Interviewer: The target is an XRE family transcriptional regulator from Ktedonobacterales: MPRLRLRVKEVSQEKGVSIMMLSRKSYLALNTIRSIYHNPYRRVGTDTLQKLAKALEVSIFDLMEEVPDEEPGEKK

The starting binder is a nanobody, numbered sequentially along its chain: QVKLEESGGGLVQAGGSLRLSCAASERLDSDYFMAWFRQAPGAEREFVAVISWSDGFTYYADSVKGRFTISRDNAKVTVYLQMNNLKREDTAVYFCAVLRIFYSGGYAGRRTYWGQGTQVTVSS

Backbone model:
């Protein structure tokens, strides 16, 4: 089963939005955002994802990526 | 498991309108989003619009803002895309998507279900 990885830190950097500004624009506590930055695999609700996507002006699909549980073999 | 059936595509003149529909095969009772993507010939699939099932919040790609409206039918698992003032650049195969998020073993996972796509062609 692929795991969900949040790209919140990466997108915030791409958009030039500081963590303080992201907290303000998303109406999320600063510690919540720090926790997502530190652990991009952690549980978040859809409401949290929507607030972040709105604040960063991206789709929620831009904030997520799938990471495989198993890596394909690298063979010649 | 979830099957998506798109409809409403076709050929339309520039400036015209189309309404796409996408129905899911079964009720979804967890957190999810419904979305439209599109893929023009020779291009990568690109985001068009998304709607949150829980509160109806919507978000649009810049290229379609003000012209396209995503909406849902709360009684059905059905999403619509109203496309107005169509341009030649809107020509693409339009895909419906449902994104579900689930949690297992302390980690989040996601499952995205895709429709087969419906062709929209905008002529000059």

Designer: Every structure and binding outcome here is a computer prediction, not a measurement.

Interviewer: In the binder, A35 touches target F61, while R110 meets target L4 and forms a salt bridge with E66. Would A35Y+R110N be a stronger or weaker candidate?

Designer: Far weaker, the prediction says, with no reliable placement on the target. Losing the charge pair or crowding target F61 could be responsible.

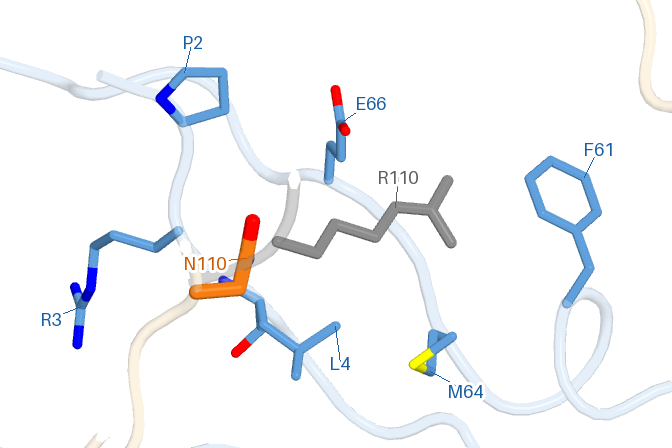
R110N near target L4 and E66, with the old side chain gray, the new one orange and target residues blue. Each close-up shows one of several predicted models, with close polar atoms joined by dashes; the text goes by what most predictions agree on, which may be fewer bonds.

Interviewer: Binder D31 touches target T46, A108 pairs backbones with target L4, G109 grazes target P2 and L4, and S30 has no regular partner. Does S30G+D31G+A108S+G109Y reduce affinity?

Designer: Yes, predicted affinity falls. No dependable bound structure emerges, so contacts cannot say which edit matters.

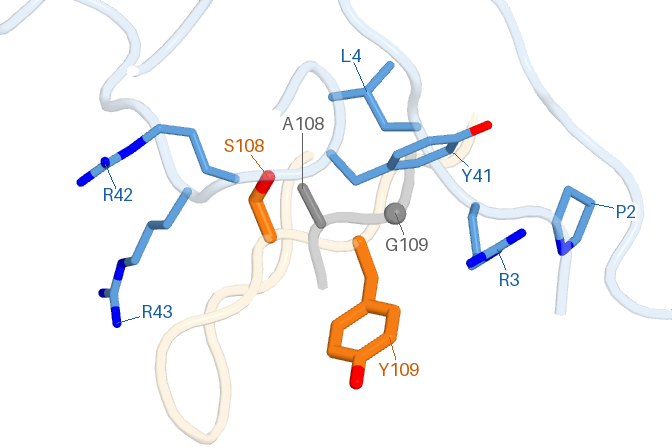
A108S+G109Y overlaid on the earlier pose, near target P2, R3 and L4.

Interviewer: D55, in the binder's CDR2, only brushes target Q50. With D55H, would the complex be more or less stable?

Designer: More stable in the model, so this becomes the incumbent. H55 rests against target D47 and hydrogen-bonds to it, probably replacing repulsion between two acids with a favorable pairing.

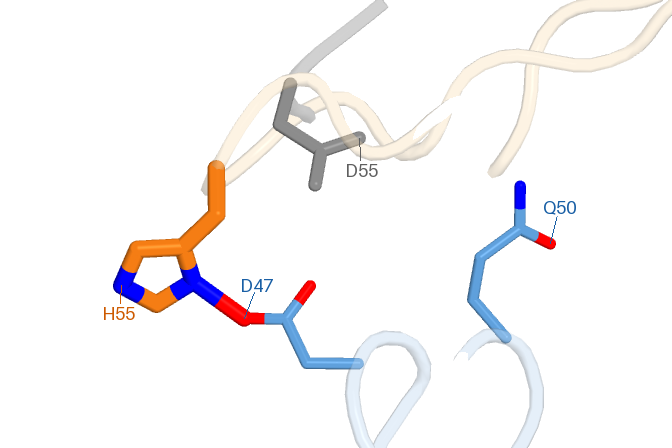
D55H beside target D47 and Q50.

Interviewer: G105, in the binder's CDR3, has no lasting target contact. Is G105P likely to gain or lose affinity?

Designer: It is predicted to lose a great deal, and its placement becomes uncertain. Proline may forbid a loop shape that glycine allows.

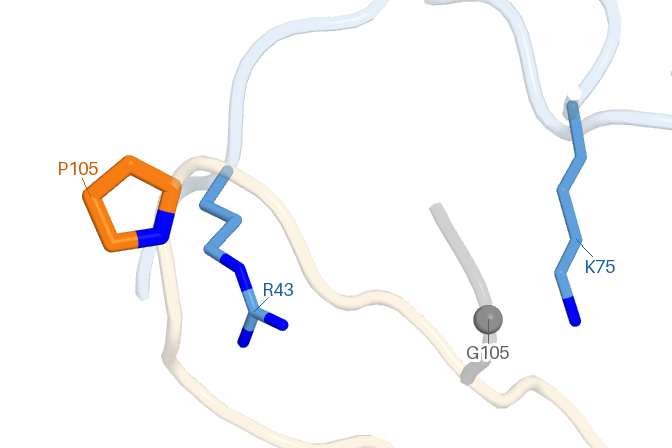
G105P overlaid on the earlier pose, near target R43 and K75.

Interviewer: Binder Y107 lies against target M1 and R3, and G109 still grazes target P2 and L4. Should I prioritize Y107A+G109Y?

Designer: Yes, predicted binding rises, and both edits carry forward. A107 only skims target R3, but Y109 covers target M1, P2 and R3 and hydrogen-bonds to D69. The new ring plausibly more than replaces the old one.

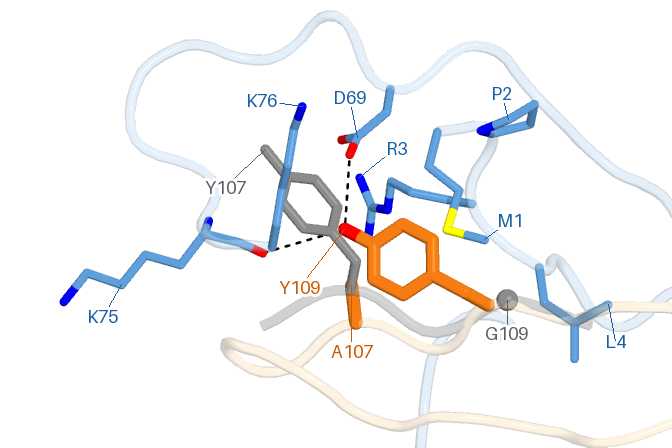
Y107A+G109Y near target M1, P2, R3 and D69.

Interviewer: Binder Y103 leans on target R43 and bonds to the V44 backbone, while binder S104 is unengaged. Would Y103E+S104D be stronger or weaker?

Designer: Neither; computed binding is about level, and the incumbent stays. E103 keeps target R43 but loses the backbone bond, and D104 finds no partner. Binder D31 trades its contacts with target T46 for a salt bridge with R43, so the changes may cancel.

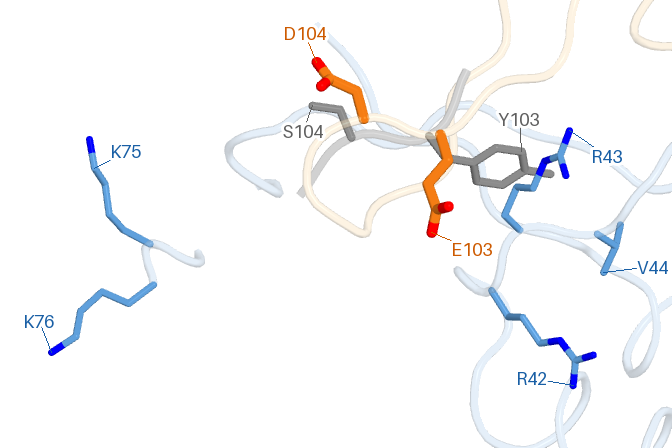
Y103E+S104D near target R42, R43 and V44.

Interviewer: Binder F57 touches target D47, Q50 and K51, and A108 pairs with target L4. A107 and R111 skim target R3 and M1, respectively. Does F57Y+A107Y+A108S+R111K reduce affinity?

Designer: No, predicted affinity increases, making this the incumbent. Y57 lies along target Q50, A53, K54 and I60 and bonds to the V58 and I60 backbones. The restored Y107 engages target R3 and Y41, S108 adds a bond to the target's V44 backbone, and K111 remains peripheral. The added hydroxyls probably help, though no edit is isolated.

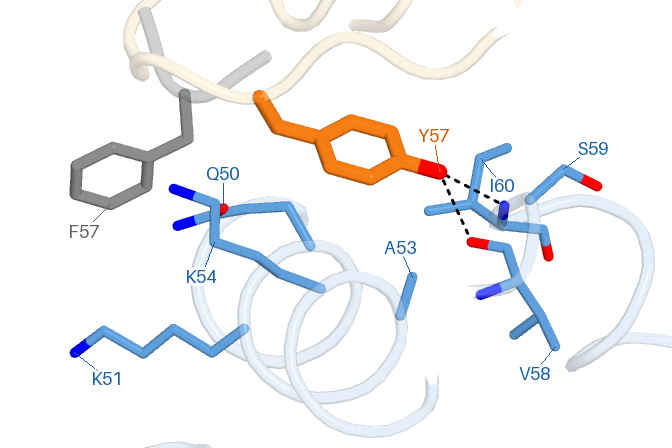
F57Y among target Q50, A53, K54, V58 and I60.

Interviewer: Binder S108 now bonds to target L4 and V44. Would S108W make the complex more or less stable?

Designer: About equally stable in the model, so serine stays. W108 keeps the pairing with target L4, bonds to the R42 backbone and reaches L6, L49 and M64. Binder A35 and F37 lose target F61, perhaps offsetting that burial.

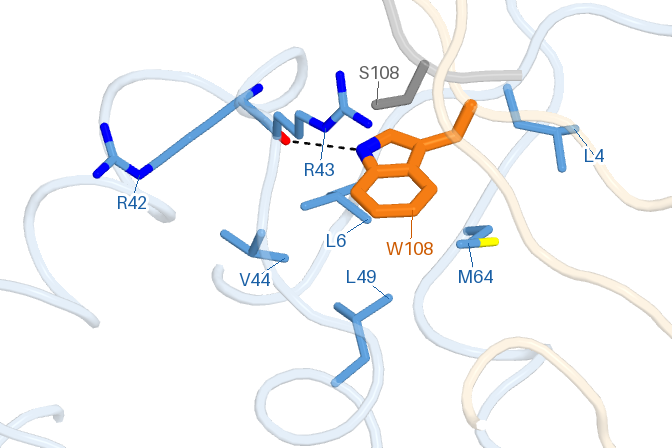
S108W among target L4, L6, R42, L49 and M64.

Interviewer: Binder Y59 runs along target E57, V58 and S59, bonding to the E57 backbone, and Y103 touches target R43. Assess whether Y59E+Y103W gains or loses affinity.

Designer: It is expected to lose. E59 bonds to target S59 and the I60 backbone, and W103 meets target R42 and R43. Losing the ring of binder Y59 may outweigh these gains.

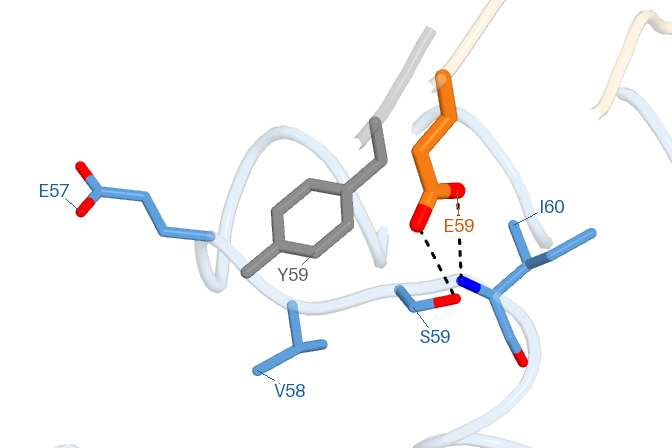
Y59E beside target E57, V58, S59 and I60.

Interviewer: Binder A35 touches target F61, and R110 spans target L4, M64 and E66. Should I prioritize A35F+R110Y?

Designer: No, computed binding falls. Both rings keep those neighbors, but Y110 cannot form the salt bridge with target E66, a likely cost.

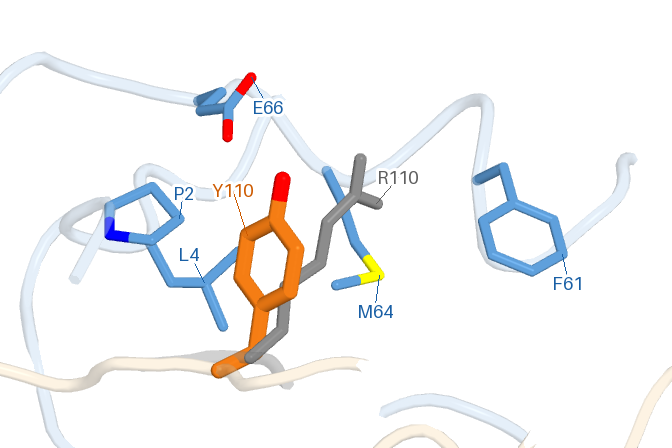
R110Y near target P2, L4, M64 and E66.

Interviewer: Binder V50 touches target F61, Y57 bonds to target V58 and I60, Y109 covers the target's N-terminus, and R110 pairs with target E66. Would V50M+Y57T+Y109L+R110H be stronger or weaker?

Designer: Much weaker, by prediction, with no trustworthy bound arrangement. Several anchors change together, so none can be singled out.

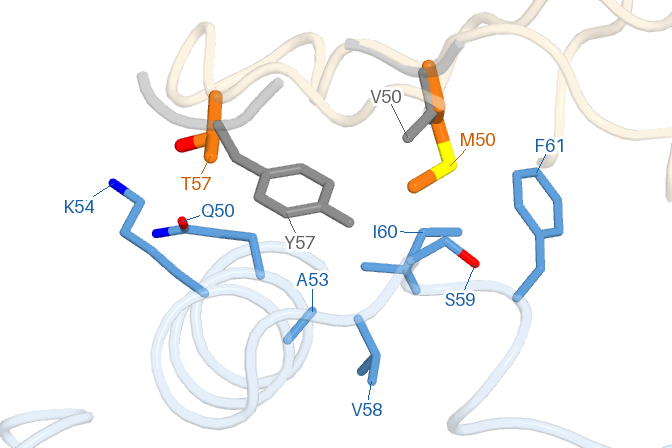
Y57T+V50M overlaid on the earlier pose, near target Q50, I60 and F61.

Interviewer: Binder Y32 brushes target T46, and Y57 lies along the target helix bearing Q50 and K54. Does Y32D+Y57A reduce affinity?

Designer: Yes, modelled affinity decreases. D32 stays marginal, while A57 retains only target Q50. The missing ring at binder position 57 and its hydrogen bonds are the likeliest explanation.

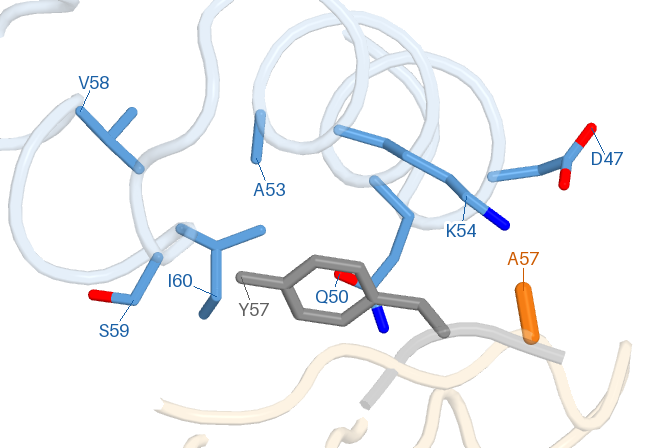
Y57A near target Q50, K54, V58 and I60.

Interviewer: Binder S108 bonds to the target's L4 and V44 backbones. With S108V, would the complex be more or less stable?

Designer: Far less stable, as computed. V108 keeps target L4 and touches R43 but loses the V44 bond, and binder Y57 loses target A53 and K54. Since tryptophan fits, size alone is an unlikely cause; valine branches beside the backbone and offers no polar group.

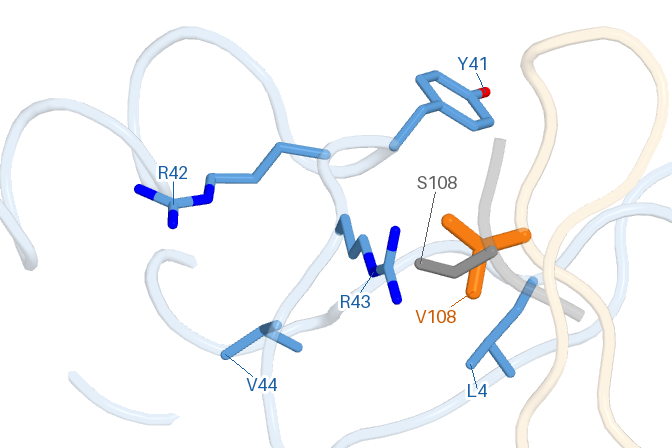
S108V near target L4, R43 and V44.

Interviewer: Binder V50 and L99 touch target F61, G106 grazes target Y41, and S108 holds target L4 and V44. Is V50I+L99P+G106V+S108G likely to gain or lose affinity?

Designer: A large loss is predicted, without a credible placement on the target. The proline and glycine changes may reshape CDR3.

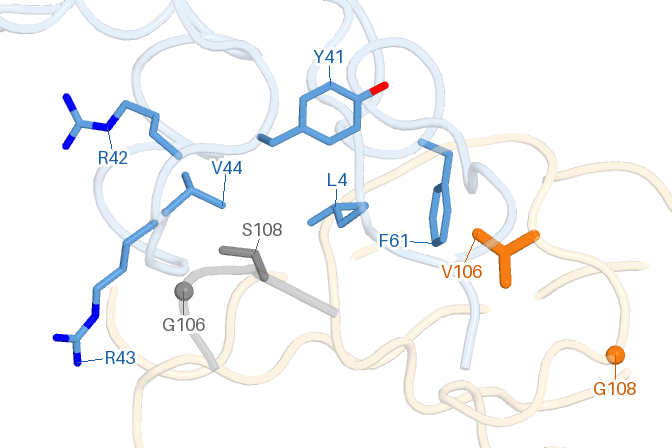
S108G+G106V overlaid on the earlier pose, near target L4, Y41 and V44.

Interviewer: With binder V50 against target F61 and Y57 bonded to target V58 and I60, should I prioritize V50T+Y57D?

Designer: No, predicted binding drops sharply. T50 hardly reaches target F61. D57 touches target Q50 and forms a salt bridge with K54, which apparently cannot repay the lost contacts.

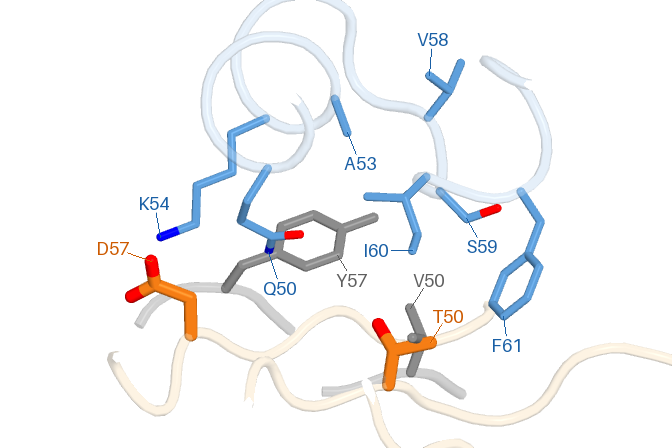
Y57D+V50T near target Q50, K54 and F61.

Interviewer: Binder D31 hydrogen-bonds to target T46, and R110 pairs with target E66. Would D31L+R110Y be a stronger or weaker candidate?

Designer: Far weaker in the model. L31 scarcely meets target T46, and Y110 rests on target L4, M64 and E66 without a charge pair. Both polar losses may contribute.

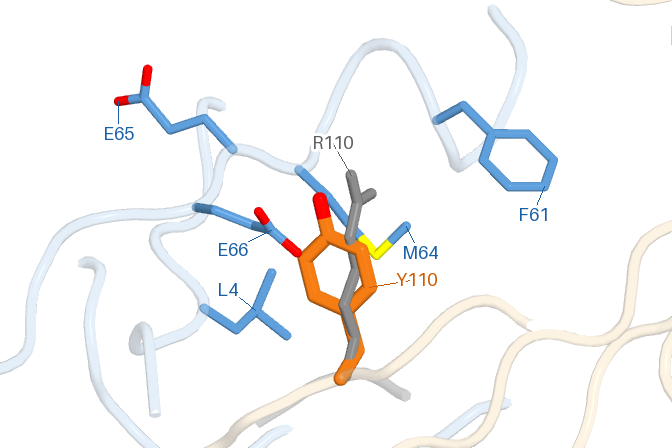
R110Y beside target L4, M64 and E66.

Interviewer: Binder I101 skims target L4, V44, L49 and M64, and F102 touches target M1. Does I101F+F102Y reduce affinity?

Designer: No, predicted affinity holds, and the incumbent stays. F101 settles against target L4, T46, L49 and M64, but Y102 disengages and binder R110 loses some packing, possibly cancelling the gain.

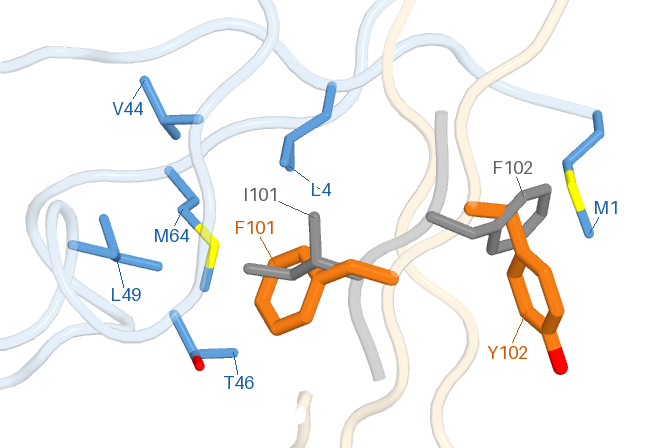
I101F+F102Y near target M1, L4, L49 and M64.

Interviewer: Binder H55 bonds to target D47, Y59 to target E57, and S108 to target L4 and V44, while I101 grazes the target's nonpolar patch. Would H55V+Y59V+I101M+S108W make the complex more or less stable?

Designer: Less stable, by prediction. W108 fills that patch and M101 meets target M64, but both new CDR2 valines give up hydrogen bonds, which probably matters more.

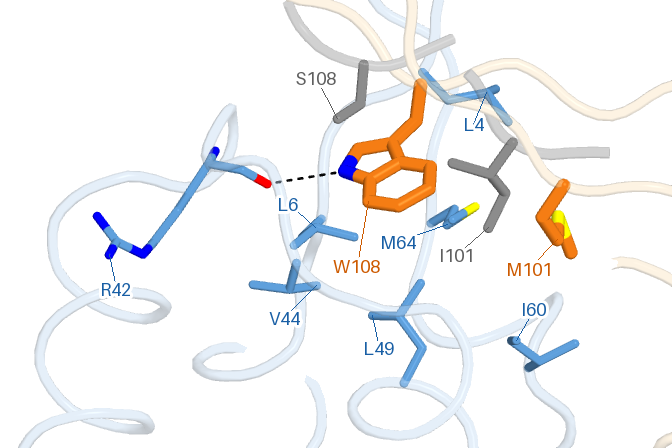
S108W+I101M among target L4, L6, L49 and M64.

Interviewer: Which candidate is best overall?

Designer: The one carrying D55H+F57Y+A108S+G109Y+R111K. It is predicted to bind far better than the start, with moderate confidence in its interface. Its sequence is: QVKLEESGGGLVQAGGSLRLSCAASERLDSDYFMAWFRQAPGAEREFVAVISWSHGYTYYADSVKGRFTISRDNAKVTVYLQMNNLKREDTAVYFCAVLRIFYSGGYSYRKTYWGQGTQVTVSS

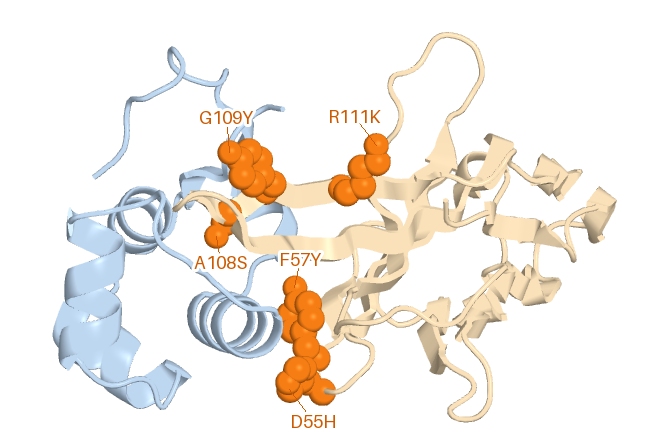
The final complex, with the target pale blue, the binder pale orange and side chains that differ from the start as orange spheres.

Interviewer: What does this target want from a binder?

Designer: The predictions favor a nonpolar cradle for target F61, built from binder A35, F37, F47, V50 and L99. In CDR2, they favor histidine at 55 facing target D47, and tyrosines at 57 and 59 that combine packing with bonds to the target backbone. In CDR3, they favor backbone pairing between position 108 and target L4, tyrosines at 107 and 109 near the target's N-terminus, and arginine at 110 opposite target E66.

They argue most directly against proline at binder position 105 and valine at 108, where serine or tryptophan fits. Replacing binder D31, Y57, Y59 or R110 also looks costly, although that evidence comes from combined edits.